# Side-chain replacements in a minibinder against an actinomycete transcriptional regulator

The starting design was a 93-residue minibinder directed at a transcriptional regulator from Actinomycetes. All structures and binding outcomes here were computed, and none came from experiment.

Target sequence: MDDRRERFADGLADLLASWNLPRATGRVYAALLLSDVPVTLDALQDDTGLSKGQTSTSVRELTSWGLARATTRHGGRRLYIEAEAGLDTLLDASHRRARLFIAALRDGEELVPADSPARGRLEDVVALFDGYVSAGEQILARRRDVDARSRSGEAAASG

Starting binder: SQFEKDIKKLKEIIKELKEKVAELKKRGAITPQFAFFLTFLLSEADRMIANIVMNPNISEKSAKDFIEYLTRFLEAIEIMLEGHIKEREEAKQ

Modelled complex:
Amino acid sequence: MDDRRERFADGLADLLASWNLPRATGRVYAALLLSDVPVTLDALQDDTGLSKGQTSTSVRELTSWGLARATTRHGGRRLYIEAEAGLDTLLDASHRRARLFIAALRDGEELVPADSPARGRLEDVVALFDGYVSAGEQILARRRDVDARSRSGEAAASG
Amino acid sequence: SQFEKDIKKLKEIIKELKEKVAELKKRGAITPQFAFFLTFLLSEADRMIANIVMNPNISEKSAKDFIEYLTRFLEAIEIMLEGHIKEREEAKQ
């Protein structure tokens, strides 16, 4: 009952900590996974016992990692949060992290001579990560095209 | 379920690839920067699997999308690894 929920939340907190994410964020994620419906920040505060600031920060972290999404209802006044499990959202988050890494690596290229082996190694790593992002973006583009055609066909059949 | 069987297989492949990358790096068969890149990719695959395993409401379509993507993703890692090893051997000659 409450003990089972706490053990689940602690297990997720441990897992997210292994990814260098705060334990509080794991507790918020557990609450989202156990909810059948989108929930408000206030509901997450009540469920987790975290402060308003901690809860808000954890939701932003989960969203930035592609593990949650926030939407508005009833005229856009209140945010509702839910766990996200779509492949596209997780890939988008991964590509954003990789782009930040590419930028940092390119800054490092200017620290070494242009004709040095170190420069070549840095350029090779940048090319590898850039290839990862580029291939992933092509996959996402194709998936969006397929989804758009499916929705158009479904709407036409319904209409 | 077939979804659960597919996930178990992908987890095993990821574990085996991580061990292989670590061993090849230790022996100098691959460069440290390439090992780092593959470790990043394998960590991303881990996060994707953990996320979908923990979601009790995952749709059949979403599960299929993930299995298809990860299968091809891990195959691509194997191809890149073998190509890098071959390229290094040719450069030493």
């Amino acid at each position: 009952m409450d003990d089972r929920r706490e053990r689940f939340a602690d297990g997720l907190a441990d897992l997210l900590a292994s990814w260098n994410l705060p334990r509080a964020t794991g507790r918020v994620y557990a609450a989202l996974l156990l909810s059948d419906v989108p929930v408000t920040l206030d509901a997450l505060q009540d469920d987790t016992g975290l402060s308003k600031g901690q809860t808000s920060t954890s939701v932003r972290e989960l969203t930035s990692w592609g593990l949650a999404r926030a939407t508005t209802r009833h005229g856009g006044r209140r945010l509702y949060i839910e766990a996200e499990a779509g492949l596209d959202t997780l890939l988008d988050a991964s590509h954003r992290r990789a782009r930040l890494f590419i930028a940092a690596l390119r800054d490092g290229e200017e620290l070494v001579p242009a004709d040095s082996p170190a420069r070549g190694r840095l350029e090779d790593v940048v090319a590898l990560f850039d290839g990862y992002v580029s291939a992933g973006e092509q996959i996402l583009a194709r998936r969006r095209d397929v989804d758009a055609r499916s929705r158009s066909g479904e709407a036409a059949a319904s209409g | 379920s077939q979804f659960e069987k597919d996930i178990k297989k992908l987890k095993e492949i990821i574990k085996e690839l991580k061990e292989k990358v670590a061993e090849l790096k230790k022996r100098g068969a691959i460069t440290p920067q390439f090992a780092f890149f593959l470790t990043f990719l394998l960590s991303e695959a881990d996060r994707m699997i953990a996320n979908i395993v923990m979601n009790p409401n995952i749709s059949e379509k979403s599960a299929k999308d993930f299995i298809e993507y990860l299968t091809r993703f891990l195959e691509a890692i194997e191809i890149m690894l073998e190509g890098h090893i071959k390229e290094r051997e040719e450069a030493k000659q």

The binder met the target mainly through its second and third helices. On helix 2, Phe34, Phe36, Phe37, Phe40 and Leu41 covered a hydrophobic patch formed by the target's Phe101, Leu128, Phe129 and Tyr132. Binder Glu44 paired with target Arg97, and farther along, Ala50 and Met54 reached the target's Trp19, Leu12 and Leu15. On helix 3, Phe66 and Tyr69 lay around target Leu87, while Asp65 formed a salt bridge with target Arg143.

Each mutant carried two binder replacements and was compared with the running best, initially the starting design.

Mutant 1. With p.Ile52Trp and p.Pro56Leu, predicted binding was greatly reduced. Ile52, on helix 2, had made no lasting contact, and Pro56, in the following loop, had only grazed target Leu33. The mutant could not be placed reliably, and such sparse contacts did not explain why.

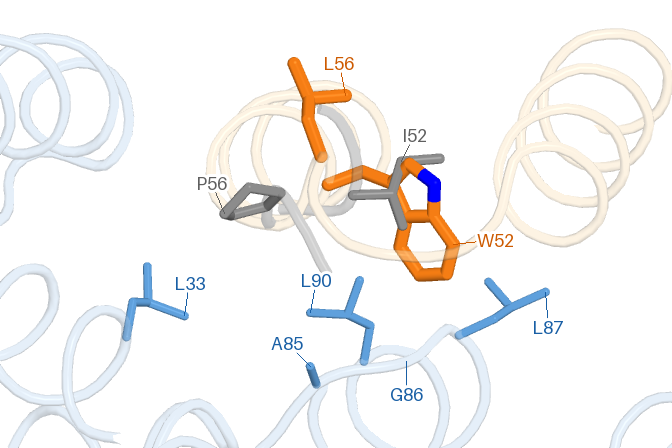
Binder p.Ile52Trp and p.Pro56Leu with target Leu33, Leu87 and Leu90, showing old side chains in gray, new ones in orange and target residues in blue. The close-ups each come from a single predicted structure, whose polar contacts are dashed; some don't hold up in repeat predictions, and the text doesn't count them.

Mutant 2. Combining p.Phe37Tyr and p.Tyr69Phe sharply reduced predicted binding. Phe37 had rested on the target's Leu128, Phe129 and Tyr132, and Tyr69 on its Leu87, Leu91 and Ile139. One ring gained a hydroxyl and the other lost one. No dependable pose emerged, and either change could have been responsible.

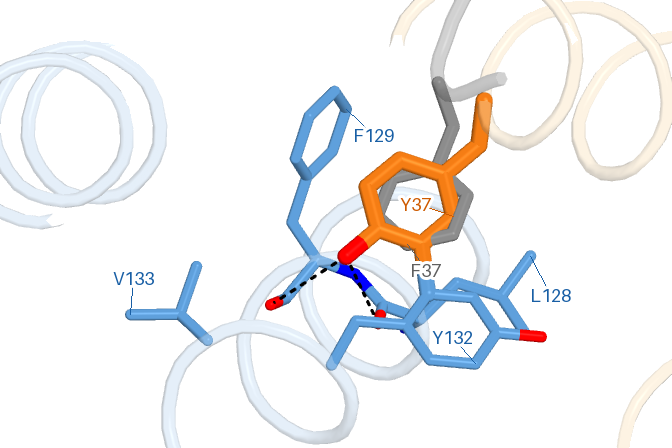
Binder p.Phe37Tyr with target Leu128, Phe129 and Tyr132.

Mutant 3. Predicted binding was reduced by p.Phe36Leu with p.Met54Ile. Ile54 kept methionine's contacts with target Leu12 and Leu15 and added Leu16, Trp19 and Tyr29. Leu36, however, merely brushed target Val125, whereas phenylalanine had reached Phe101 and Phe129. Losing that aromatic packing may have outweighed the gain. Binder Asn51 also lost its hydrogen bond to target Tyr29.

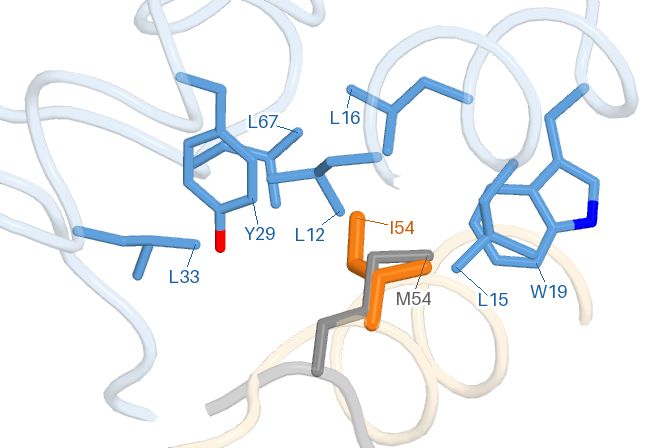
Binder p.Met54Ile with target Leu12, Leu15, Leu16, Trp19 and Tyr29.

Mutant 4. The helix 2 replacements p.Arg47Gln and p.Ile52Thr left predicted binding much reduced. Gln47 removed a positive charge near target Arg97 and stayed against Trp65, but gave up Trp19. Thr52 scarcely reached target Leu90. Binder Phe34 lost target Leu128 while binder Phe40 gained Ala98, and these mixed shifts did not clearly account for so large a drop.

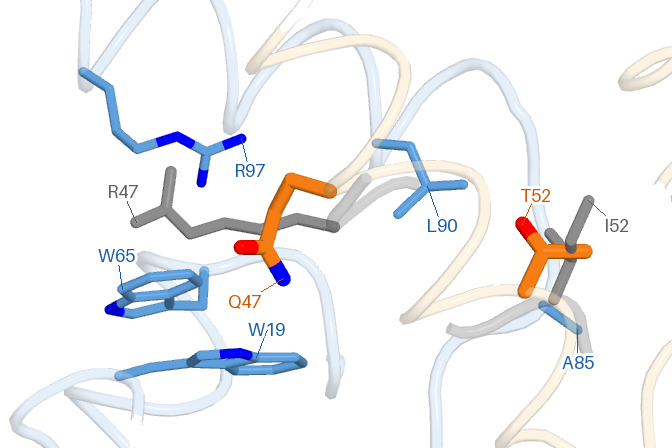
Binder p.Arg47Gln and p.Ile52Thr with target Trp19, Trp65, Leu90 and Arg97.

Mutant 5. After p.Phe37Gln and p.Phe66Met, predicted binding was heavily reduced, with no trustworthy pose. Glutamine put a polar amide in place of the ring at the target's Phe129 patch. Flexible methionine replaced a ring that had covered target Ala85, Gly86, Leu87 and Leu90. Both helices plausibly lost hydrophobic support.

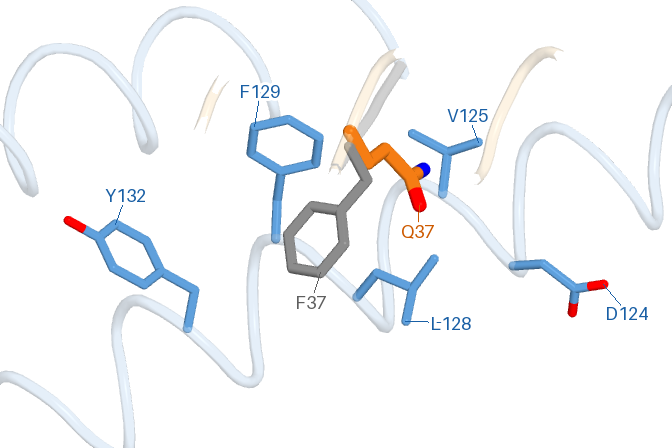
Binder p.Phe37Gln laid onto the earlier design's pose, with target Leu128, Phe129 and Tyr132.

Mutant 6. With p.Val53Glu and p.Asn57Phe, predicted binding was improved. Position 53, on helix 2, had no persistent contact before or after. In the loop, Asn57 had also been unengaged, but Phe57 settled against target Leu33. Covering that leucine was a likely benefit, although the replacements were not tested separately. Binder Phe40 and Met54 gained target Ala98 and Leu16, respectively. The Arg47 contact with target Trp19 and the Asn51 bond to target Tyr29 disappeared, suggesting that neither was essential. This mutant became the running best, and both replacements were carried forward.

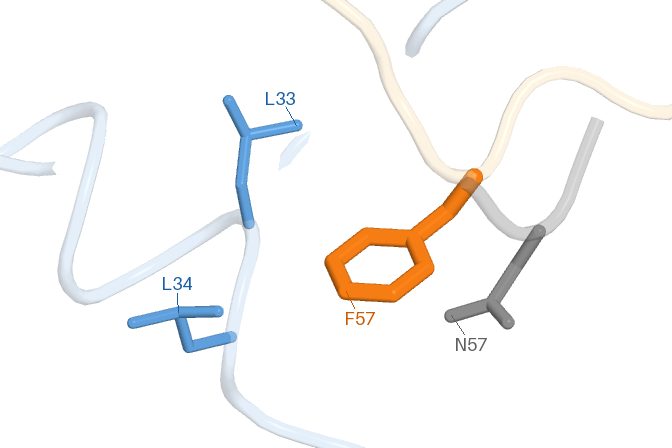
Binder p.Asn57Phe with target Leu33 and Leu34.

Mutant 7. Introducing p.Leu41Ser and p.Pro56Ser greatly reduced predicted binding and left the placement uncertain. In the running best, Leu41 lay against target Tyr132 and Pro56 against target Phe8. Small, polar serines would cover these rings poorly, and losing proline may also have loosened the loop.

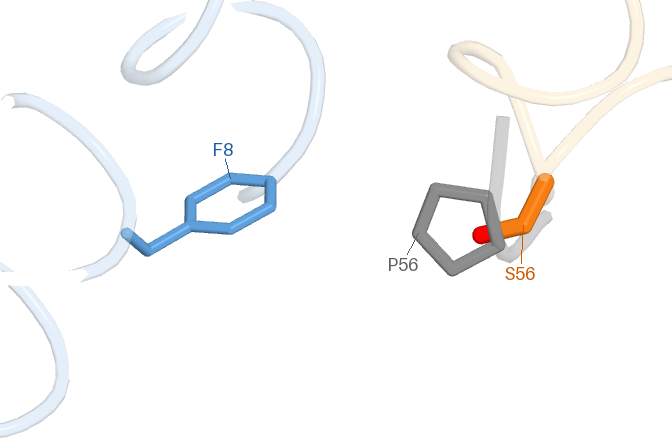
Binder p.Pro56Ser with target Phe8.

Mutant 8. For p.Arg47Ala with p.Ala50Phe, predicted binding was reduced. Arg47 had leaned on target Trp65 and Arg97, whereas alanine only skimmed Trp19 and Trp65. Phe50 extended alanine's contact with target Trp19 to Leu15 and Leu16, but binder Met54 lost Leu16 and Trp19. The new ring may simply have displaced its neighbor. As in mutant 4, removing the like charge at position 47 brought no net benefit.

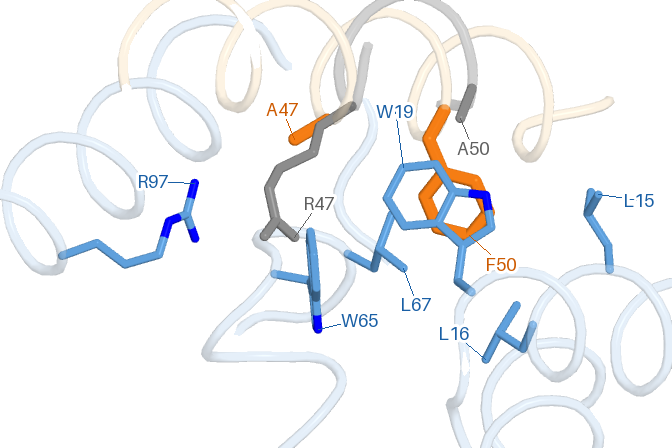
Binder p.Ala50Phe and p.Arg47Ala with target Leu15, Leu16, Trp19, Trp65 and Arg97.

Mutant 9. Pairing p.Phe37Gln with p.Phe57Trp steeply reduced predicted binding, and no reliable complex was obtained. Glutamine again replaced the ring at the target's Phe129 patch, making it the common suspect with mutant 5. Whether the larger tryptophan could fit against target Leu33 remained unknown.

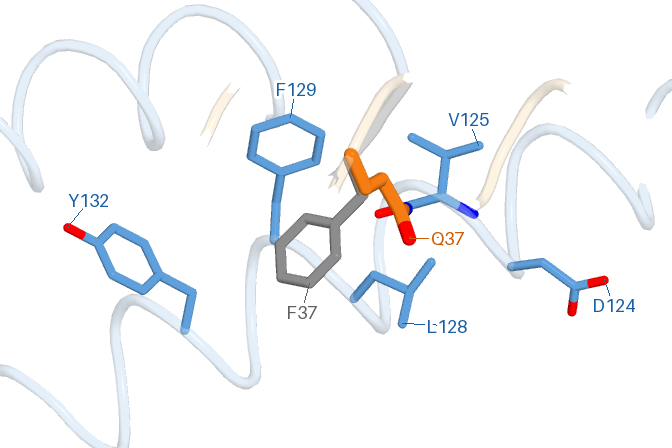
Binder p.Phe37Gln laid onto the earlier design's pose, with target Val125, Leu128, Phe129 and Tyr132.

Mutant 10. Predicted binding was far reduced with p.Phe37Tyr and p.Met48Val, which gave no convincing pose. Met48 had only lightly touched target Leu90 and Leu91, so suspicion fell more on position 37. A hydroxyl there could be costly to bury, although valine is also less favorable than methionine in a helix.

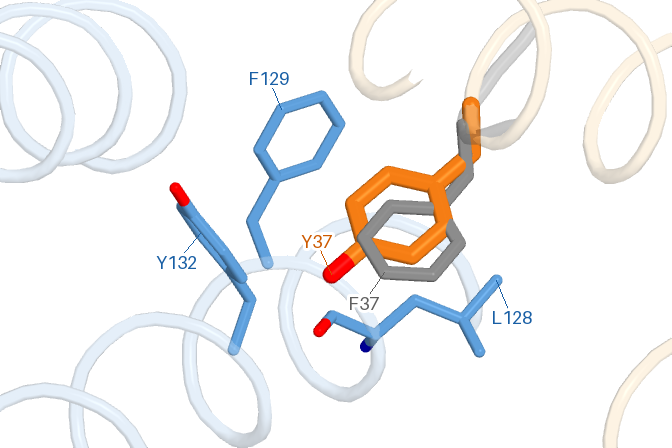
Binder p.Phe37Tyr laid onto the earlier design's pose, with target Leu128, Phe129 and Tyr132.

Mutant 11. Together, p.Phe37Tyr and p.Phe66Tyr greatly reduced predicted binding. Each added a hydroxyl to a ring in largely nonpolar surroundings, with Phe66 having lain on target Gly86, Leu87 and Leu90. The pose was again unresolved. Since every Tyr37 mutant had fared this way, little could be concluded about Tyr66.

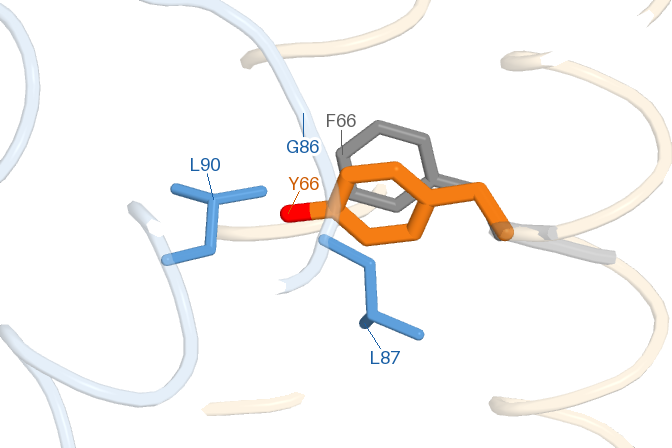
Binder p.Phe66Tyr laid onto the earlier design's pose, with target Gly86, Leu87 and Leu90.

Mutant 12. The combination of p.Phe40Val and p.Tyr69Trp severely reduced predicted binding, leaving no credible placement. Phe40 had spanned the target's Ala98, Phe101, Phe129 and Tyr132, a reach that valine would hardly match. Tryptophan may meanwhile have crowded tyrosine's site among target Leu87, Leu91 and Ile139.

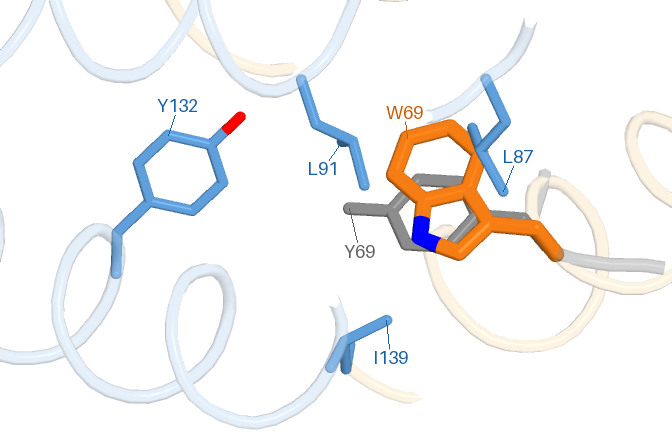
Binder p.Tyr69Trp laid onto the earlier design's pose, with target Leu87, Leu91, Tyr132 and Ile139.

Mutant 13. With p.Asn55Asp and p.Tyr69Phe, predicted binding was again much reduced and the pose uncertain. Aspartate brought a charge to a loop position that had touched target Ala85. Phe69 had also featured in mutant 2, hinting that the tyrosine hydroxyl mattered, but the contacts showed no hydrogen bond to explain this.

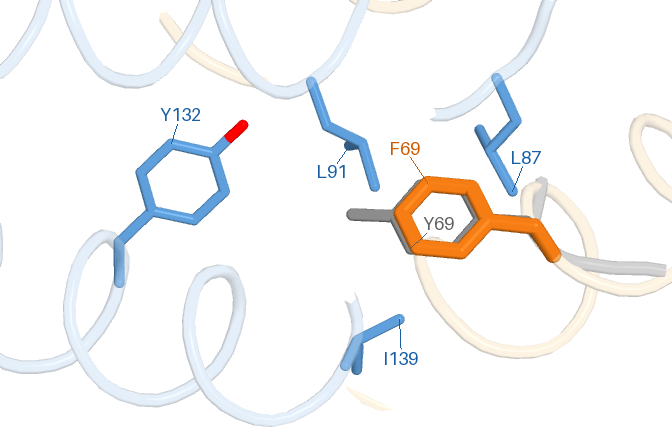
Binder p.Tyr69Phe laid onto the earlier design's pose, with target Leu87, Leu91, Tyr132 and Ile139.

Mutant 14. Making p.Glu44Gln and p.Asn51Gln on helix 2 reduced predicted binding drastically, and no firm pose was found. Glu44 had hydrogen-bonded to target Ser94 and formed a salt bridge with Arg97, which neutral glutamine could not reproduce. The longer Gln51 may also have fitted poorly where asparagine had nestled against target Leu67 and Leu90.

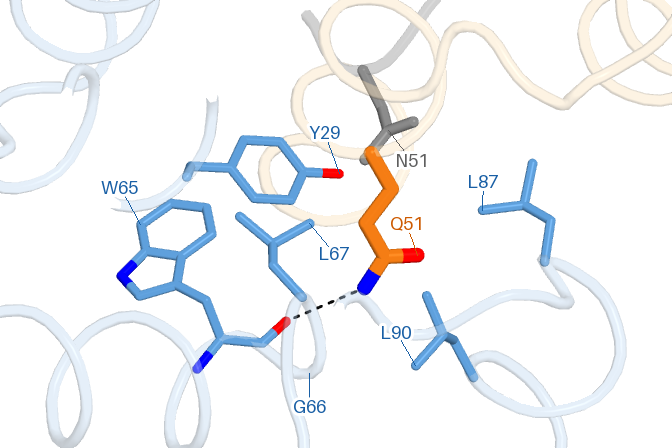
Binder p.Asn51Gln with target Trp65, Gly66, Leu67 and Leu90.

Mutant 15. Predicted binding was improved by p.Gln33Glu with p.Lys61Arg. On helix 2, Glu33 retained glutamine's packing against target Arg121 and Val125 and added a salt bridge to Arg121. On helix 3, Lys61 had sat near the like-charged target Arg143, whereas Arg61 paired with target Asp147. Better charge matching probably helped, though the individual contributions could not be separated. Both replacements were retained in the new running best.

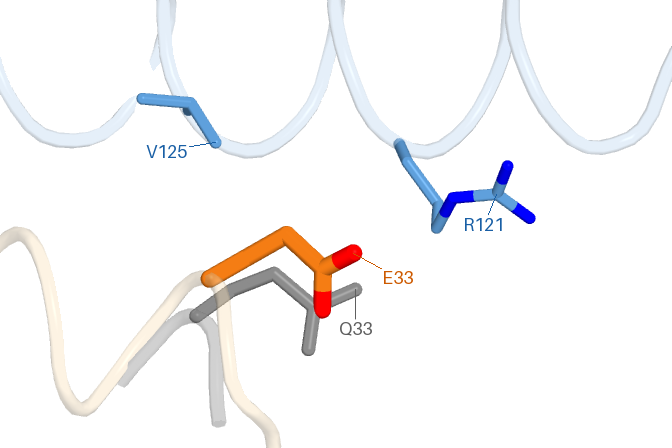
Binder p.Gln33Glu with target Arg121 and Val125.

Mutant 16. With p.Phe34Met and p.Phe73Leu, predicted binding was greatly reduced. Met34 made only glancing contact with target Leu128, on which phenylalanine had rested. On helix 3, Leu73 failed to maintain the ring's contact with target Tyr132. Both stayed hydrophobic, so shape and reach seemed to matter as well.

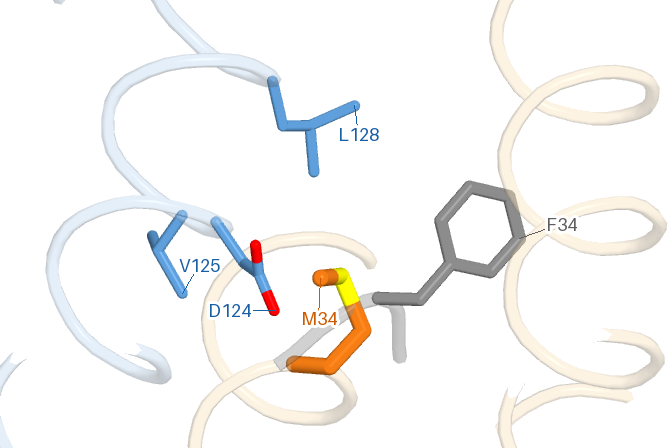
Binder p.Phe34Met with target Asp124, Val125 and Leu128.

The best design overall was mutant 15, carrying p.Gln33Glu, p.Val53Glu, p.Asn57Phe and p.Lys61Arg. Its interface was confidently modelled, and its predicted binding was improved over the start.

Final binder: SQFEKDIKKLKEIIKELKEKVAELKKRGAITPEFAFFLTFLLSEADRMIANIEMNPFISERSAKDFIEYLTRFLEAIEIMLEGHIKEREEAKQ

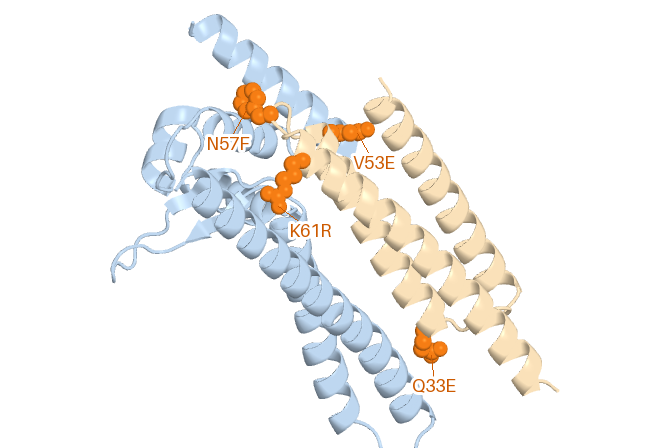
The whole final complex, with the target in pale blue, the binder in pale orange and side chains differing from the start as orange spheres.

The predictions favored an aromatic core, with binder phenylalanines at 34, 36, 37, 40 and 73, supported by Leu41, covering the target's Phe101, Leu128, Phe129 and Tyr132. They also favored keeping Phe66 and Tyr69 around target Leu87, and small Ala50 beside Met54 at target Trp19. In the loop, Pro56 and Phe57 supplied nonpolar cover for target Phe8 and Leu33.

Among polar positions, the favored design matched binder Glu33, Glu44 and Asp65 to target Arg121, Arg97 and Arg143, respectively, and binder Arg61 to target Asp147. It kept Asn51 hydrogen-bonded to the backbone of target Trp65 and Gly66, and Arg47 against Trp65 despite the nearby positive charge.

Because replacements always came in pairs, single-position preferences remained inferences. The predictions argued most consistently against polar groups at position 37, and also against trading interface rings for aliphatic side chains, altering Tyr69 or neutralizing Glu44. They favored preserving the core while adding nonpolar cover and complementary charges at its edges.